The starting design is a nanobody (VHH) of 120 residues, modelled against a hemerythrin-related protein from Desulfobulbales. The target sequence may represent just one domain of that protein.

Target: MAVIKWQDTYNTGVEHFDGEHQQIVELIDLMFFTLRDRSGKDVTEEACKEIISYTEQHFIREEQAMRAVAYPYLEEHIAEHSRLKAEMLKLQRGISNNFPKGAAKFYRFIHKWFIIHIQEMDKKYAPYCKEIPEQKCSAALLLAPQGDAKRAVSLC

Starting nanobody: QVQLQESGGGLVQAGGSLRLSCAASGSILRILRMDWDRQAPGKQRELVATIFIFGLIFYADSVKGRFTISRDNAKNTVYLQMNSLKPEDTAVYYCNALVRLPNGDYDRYWGQGTQVTVSS

Backbone model:
């Protein structure tokens, strides 16, 4: 497997989430190097936990933003996020249970899935974020862990 | 060009403490992971501790509870606090980092090593 090279076509146009998507790609790439360098199962399991934790927080922020802009397909998007989470947790349990190549299976899953999810689902909410008044987008950002007012404006 | 510079090694009696530092310099977009490795005479290099980009930490079993890795992101510097040192900890300690360069490429860099000697 090769690292994910970020392409401009992966950008949704919502700057805050484009930045978070790039950070997730960096974590996926970190997982690749951890596996290639044979850093050991405990190190690769910690890298896996970091991907899961950051991705879960990212989904929470996306769903809050989609709700704030009244995105009509929010429930379908939440269901897809729930399916990803369930599969990541299943694969994480395979690592914990010492299943052969468990960390590699986790990596291959997220590496394949994540860019497809951006292109097929995340891009669909972006026009709604551009068409909604700034104050609604600001409220969604204020619920994020970093409630920075400048970041709330850039989300819109 | 990225360079890693280790410091803080030396001679210490068993039970003593040392603090190693590793400063990264050069054209760096982001540091994804920093490691401390060690190599004792006649032995294979082994991973001692890792700190990941968002703060998760790993320690080798042989050093848990005695060694602490930390970092200062403003200085691009990682530290290894080594307490309760044993003669078995005698080794050359190497810092290494997985770095994302401004052009988007990833590369791994190693320091030159710093000697730690623990006398009985």
């Amino acid at each position: 497997m090769a690292v994910i090279k970020w392409q401009d076509t992966y950008n949704t146009g919502v700057e805050h989430f484009d930045g978070e998507h790039q950070q997730i790609v960096e974590l996926i790439d970190l997982m690749f190097f951890t596996l290639r360098d044979r850093s050991g199962k405990d190190v690769t399991e910690e890298a896996c936990k970091e991907i899961i934790s950051y991705t879960e927080q990212h989904f929470i922020r996306e769903e809050q933003a989609m709700r704030a802009v009244a995105y009509p397909y929010l429930e379908e998007h939440i269901a897809e996020h729930s399916r990803l989470k369930a599969e990541m947790l299943k694969l994480q349990r395979g690592i914990s249970n010492n299943f052969p190549k468990g960390a590699a299976k986790f990596y291959r899953f997220i590496h394949k899935w994540f860019i497809i999810h951006i292109q097929e689902m995340d891009k669909k909410y972006a026009p709604y974020c551009k068409e909604i008044p700034e104050q609604k987008c600001s409220a969604a950002l204020l619920l994020a862990p970093q409630g920075d007012a400048k970041r709330a404006v850039s989300l819109c | 060009q990225v360079q890693l510079q280790e410091s803080g090694g030396g001679l210490v009696q068993a039970g003593g403490s040392l603090r190693l530092s590793c400063a990264a310099s050069g054209s760096i977009l982001r540091i994804l992971r920093m490691d401390w490795d060690r190599q004792a005479p006649g032995k294979q290099r082994e991973l001692v501790a890792t700190i990941f980009i968002f703060g998760l930490i790993f320690y080798a079993d042989s050093v848990k509870g005695r060694f602490t890795i930390s970092r200062d992101n403003a200085k691009n510097t990682v530290y290894l606090q080594m307490n309760s040192l044993k003669p078995e900890d005698t080794a050359v300690y190497y810092c290494n980092a997985l770095v994302r360069l401004p052009n988007g490429d990833y590369d791994r860099y190693w320091g030159q090593g710093t000697q730690v000697t623990v006398s009985s």

Residues are numbered sequentially along each chain, not by an antibody scheme. Every structure here is a prediction, and every verdict comes from a computed assessment of the interface, with no affinity measured.

All three nanobody loops meet a largely helical surface. In CDR1, R30 forms a salt bridge with target E26, L32 and R33 rest against target L30, and R33 hydrogen-bonds to target S39. In CDR2, F52 covers target L30 and V43, F54 lies on target L27 and E50, L56 also touches E50, and F58 meets target D42 and V43. In CDR3, L98 and Y106 lean on target F33, with Y106 also reaching target V3 and hydrogen-bonding to target D29. The same loop makes salt bridges from R100, D105 and R108 to target E26, K5 and D37, respectively.

Swaps always refer to the nanobody. Each mutant is built from, and compared with, the current lead, meaning the best design so far.

## Mutant 1: F54L/R108Y

With F54L/R108Y, the modelled interaction gets stronger. In CDR2, leucine keeps the phenylalanine's contacts with target L27 and E50, adds target Y54, and makes a backbone hydrogen bond to E50. In CDR3, tyrosine replaces the salt bridge to target D37 with a hydrogen bond and packing against the same residue. Nanobody R100 meanwhile stops packing against target E26.

The smaller leucine may let its loop settle closer to the helices, but the swaps arrive together and neither can claim the gain alone. Both are carried forward.

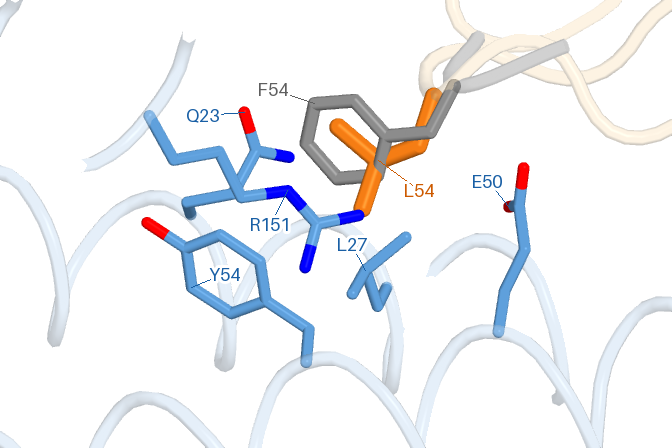
The F54L swap beside target L27, E50 and Y54, with the old side chain in gray, the new one in orange and target residues in blue. These views use one predicted model apiece and draw its polar contacts as dashes; the text counts only contacts that most of the models share.

## Mutant 2: L32I

L32I weakens the modelled interaction. Either side chain at this CDR1 position touches target L30, and nanobody R100 even regains its packing on target E26, so the contacts do not explain the loss. Isoleucine branches at the β-carbon, next to the backbone, and may fit the loop less comfortably despite having the same size as leucine. The current lead keeps L32.

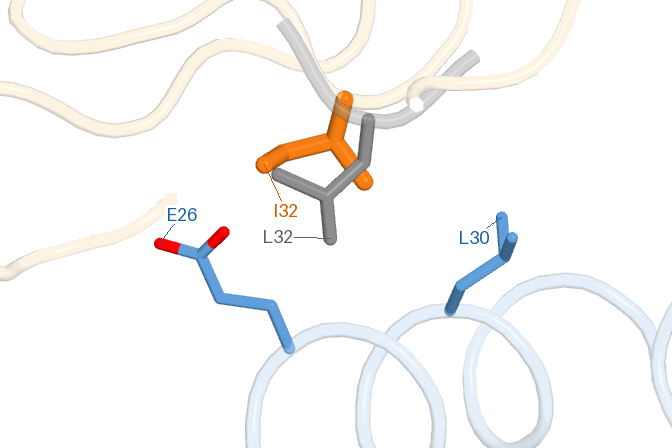
The L32I swap with target E26 and L30.

## Mutant 3: L98M

The modelled interaction is weaker with L98M. Leucine at this CDR3 position rests on target F33, while the longer methionine reaches both F33 and target L30. An additional contact is evidently no guarantee of improvement. One possibility is that the flexible methionine fits the aromatic ring less snugly than a compact leucine does. L98 stays.

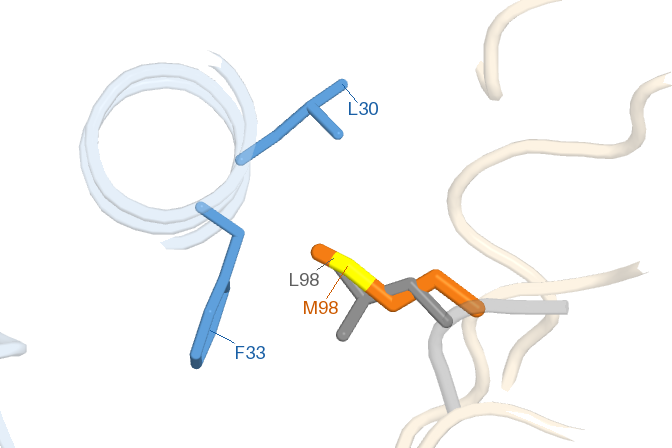
The L98M swap near target L30 and F33.

## Mutant 4: Y108F

Y108F makes the modelled interaction stronger. Without the hydroxyl, this CDR3 residue gives up its hydrogen bond and packing with target D37 and lies against target F33 instead. Elsewhere, nanobody R33 gains a hydrogen bond to target T34, while nanobody D35 comes close to target D37, a potentially repulsive pairing of acids.

Phenylalanine is a natural partner for another aromatic ring, although the gain could also come from the adjustments around it. This mutant becomes the current lead.

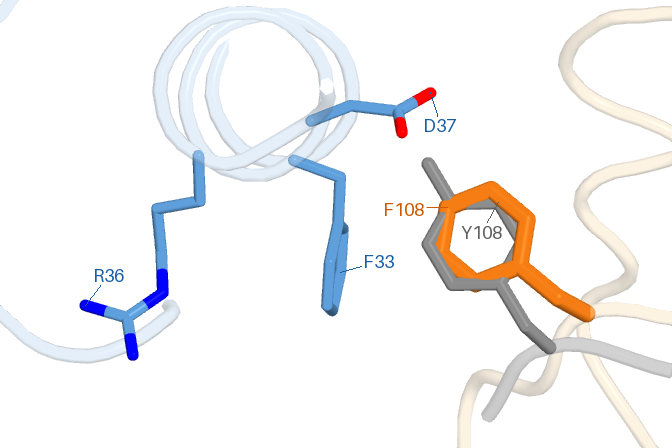
The Y108F swap among target F33, R36 and D37.

## Mutant 5: F58I

After F58I, the modelled interaction becomes far weaker. In the current lead, the phenylalanine ring extends from CDR2 across target D42, V43 and E46. With isoleucine, the prediction finds no reliable placement for the nanobody, so there are no new contacts to interpret. A short, branched side chain plausibly cannot replace the broad face of the ring. F58 is retained.

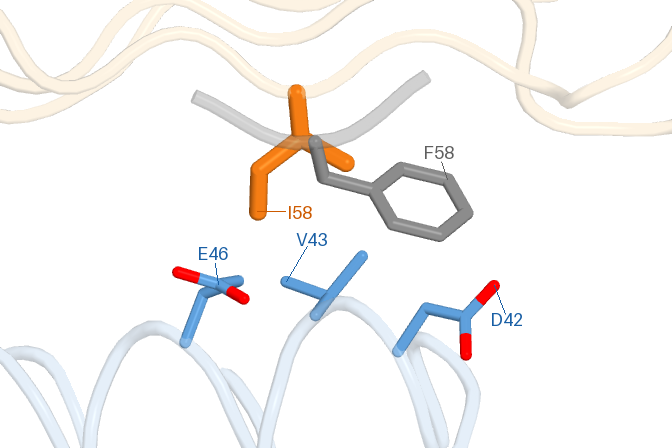
The F58I swap with target D42, V43 and E46.

## Mutant 6: F108R

F108R leaves the modelled interaction essentially unchanged. Restoring the starting arginine trades packing on target F33 for a salt bridge with target D37. Nanobody R33 loses its own bridge to D37, and the close approach between nanobody D35 and that acid disappears.

These gains and losses may roughly cancel, with one arginine taking over from another as the partner of D37. The current lead keeps F108.

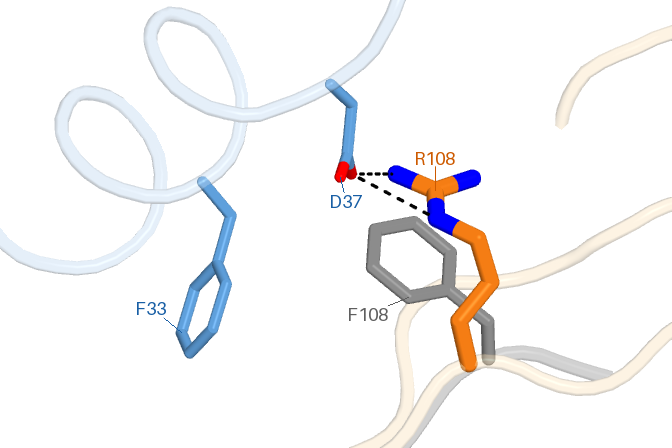
The F108R swap alongside target F33 and D37.

## Mutant 7: F52L

The modelled interaction strengthens with F52L. Leucine touches the same target residues as phenylalanine does in the current lead: L30, E46, A47 and E50. The differences lie elsewhere. Its CDR2 neighbour I53 now packs against target E26, L27 and L30, nanobody R33 loses its hydrogen bond to target T34, and nanobody D35 is no longer close to target D37.

Removing bulk seems to let more of the loop lie against the helices while preserving the hydrophobic contact at position 52. L52 joins the current lead.

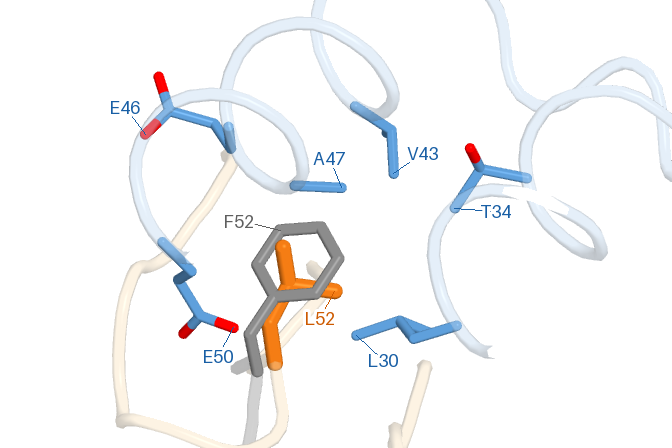
The F52L swap among target L30, E46, A47 and E50.

## Mutant 8: I53L

I53L yields a stronger modelled interaction. Leucine remains against target E26 and L27, lets go of target L30, and shows a backbone hydrogen bond to target E50. Because either amino acid has the backbone group needed for that bond, the underlying advantage is more likely one of shape. Moving the branch one carbon outward may ease the fit of CDR2 against the target. The swap is carried forward.

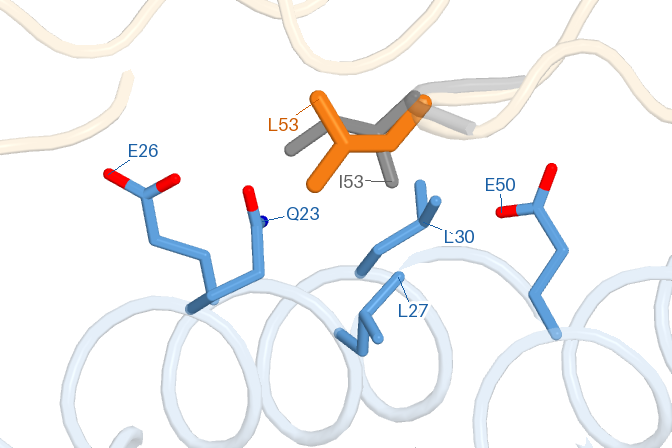
The I53L swap near target E26, L27, L30 and E50.

## Mutant 9: L54F/N103P

Together, L54F/N103P make the modelled interaction weaker. Phenylalanine preserves the leucine's contacts with target L27, E50 and Y54, including the backbone hydrogen bond to E50, and also reaches target Q23. Position 103, in CDR3, has no consistent contact with the target as either asparagine or proline.

The ring might crowd CDR2, or proline might constrain CDR3 unfavorably, and this pairing cannot separate the two. Neither swap is kept.

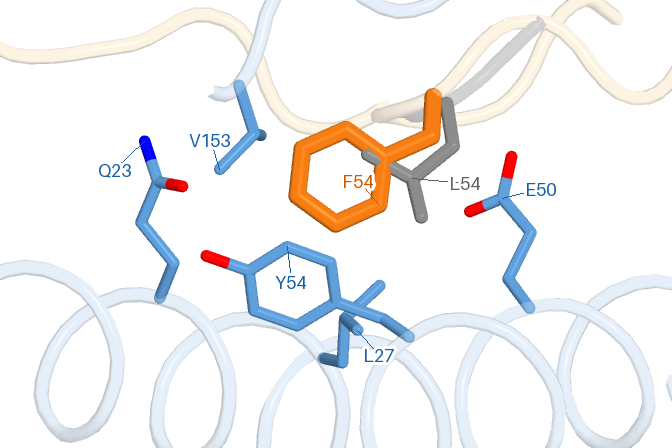
The L54F swap with target Q23, L27, E50 and Y54.

## Mutant 10: F58M

With F58M, the modelled interaction weakens. Methionine still touches target D42 and V43, as phenylalanine does, but nanobody R33 loses its salt bridge to target D37. A flexible chain can apparently span this site without doing the whole job of a rigid ring. Taken with the isoleucine result, this suggests that hydrophobicity alone is insufficient here, and F58 remains.

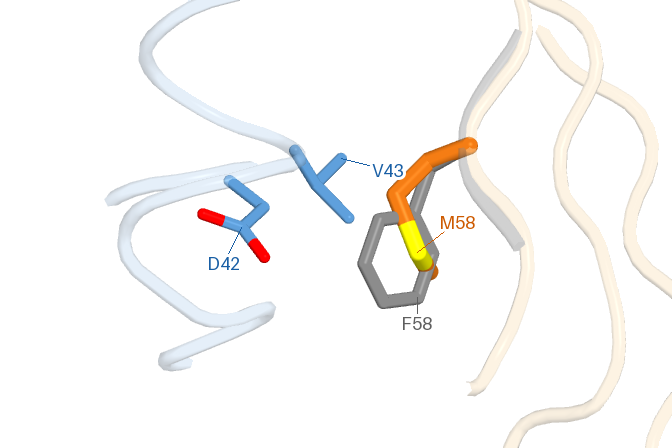
The F58M swap beside target D42 and V43.

## Mutant 11: F108Y

F108Y makes no appreciable difference to the modelled interaction. Tyrosine leaves target F33 to pack against and hydrogen-bond with target D37, while nanobody R33 again loses its bridge to that acid.

Phenylalanine outperformed tyrosine before positions 52 and 53 changed, so its advantage seems to depend on the surrounding design. The current lead continues with F108.

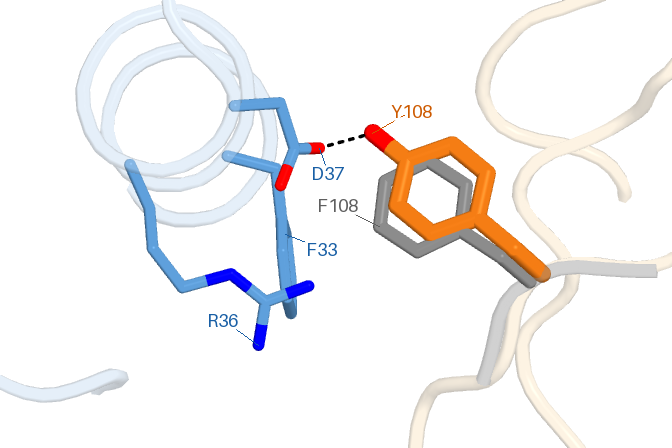
The F108Y swap near target F33, R36 and D37.

## Mutant 12: L98Q

A weaker modelled interaction follows L98Q. Glutamine still touches target F33, but nanobody F108 no longer does, and the salt bridge between nanobody R33 and target D37 is lost. A polar amide is probably a poor substitute for leucine in this hydrophobic cluster. Since methionine also falls short, compact shape may matter as well as nonpolar character. The current lead retains L98.

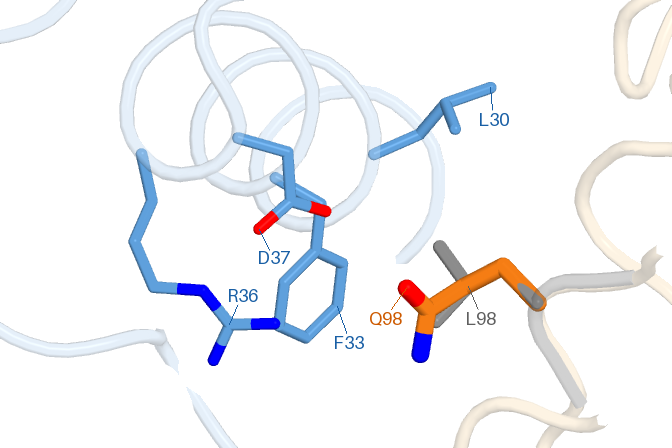
The L98Q swap with target L30, F33 and D37.

## Mutant 13: L54D

L54D weakens the modelled interaction sharply. Leucine sits against target L27, E50 and Y54, with its backbone bonded to E50, whereas the aspartate mutant cannot be positioned with confidence. The likely difficulty is twofold: aspartate removes a nonpolar surface and introduces a negative charge beside target E50. The swap is discarded.

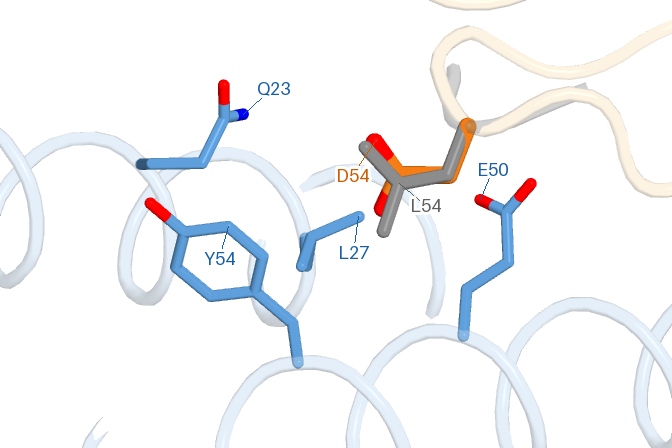
The L54D mutant laid onto the earlier design's pose, with target L27, E50 and Y54.

## Mutant 14: L32I/L53I

The modelled interaction is much weaker with L32I/L53I. Nanobody I32 keeps the contact with target L30. Nanobody I53 keeps target E26 and L27, adds L30, and retains the backbone hydrogen bond to target E50, so that bond cannot by itself account for leucine's earlier advantage.

The contacts offer no explanation for so large a drop. Isoleucine has already fared worse than leucine at each position separately, so both swaps may contribute. Both leucines stay.

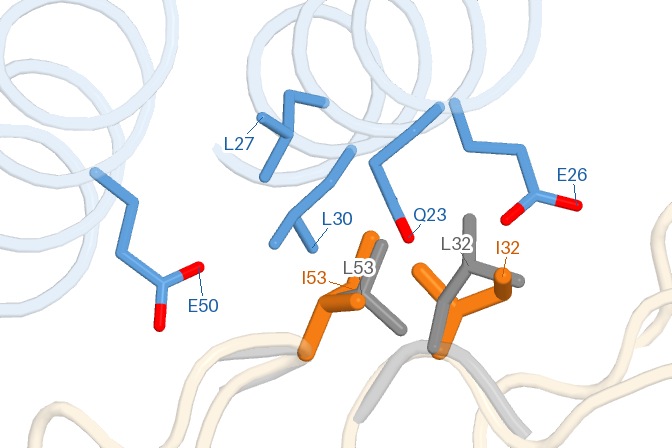
The L53I and L32I swaps near target E26, L27, L30 and E50.

## Mutant 15: L52I

L52I leaves the modelled interaction far weaker. Leucine nestles among target L30, E46, A47 and E50, but with isoleucine no dependable arrangement of the complex emerges. Both leucine and the larger phenylalanine are accommodated here, which points to branching near the backbone, more than size, as the probable obstacle. L52 is kept.

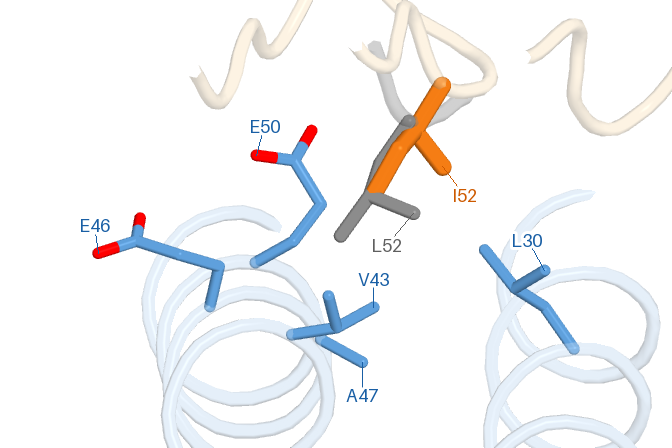
The L52I swap among target L30, E46, A47 and E50.

## The resulting design

The best design overall is mutant 8, which differs from the start by F52L/I53L/F54L/R108F. Its modelled interaction is far stronger than that of the starting nanobody, and its interface is predicted with confidence.

Final nanobody: QVQLQESGGGLVQAGGSLRLSCAASGSILRILRMDWDRQAPGKQRELVATILLLGLIFYADSVKGRFTISRDNAKNTVYLQMNSLKPEDTAVYYCNALVRLPNGDYDFYWGQGTQVTVSS

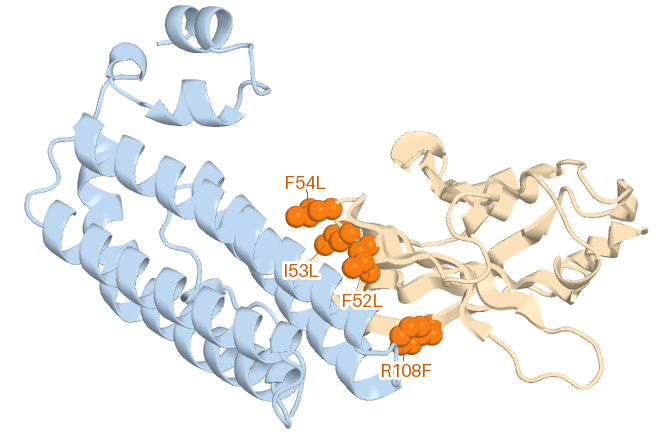
The whole final complex, with the target in pale blue, the nanobody in pale orange and side chains that differ from the start as orange spheres.

## What the target asks of a binder

The predictions favor a CDR2 that lies close against the helices. Leucines at nanobody positions 52, 53 and 54 cover target L27, L30, A47 and Y54 between them, while the backbone of residues 53 to 56 hydrogen-bonds to target E50. The preference for leucine is shown directly at 52 and 53, whereas its advantage over phenylalanine at 54 rests on paired swaps. Nanobody F58 appears to need its ring over target D42 and V43.

Leucine is also favored at nanobody position 32, against target L30, and at 98, against target F33. Position 108 is more permissive, with phenylalanine, tyrosine and arginine each performing comparably in at least one setting. Nanobody R30, R33, R100, D105 and Y106 provide polar contacts with target E26, D37, S39, K5 and D29, although none was itself varied.

The predictions disfavor isoleucine at nanobody positions 32, 52, 53 and 58, methionine at 58 and 98, glutamine at 98, and aspartate at 54. Across this surface, they appear to reward a side chain's shape and fit more than the number of residues it touches.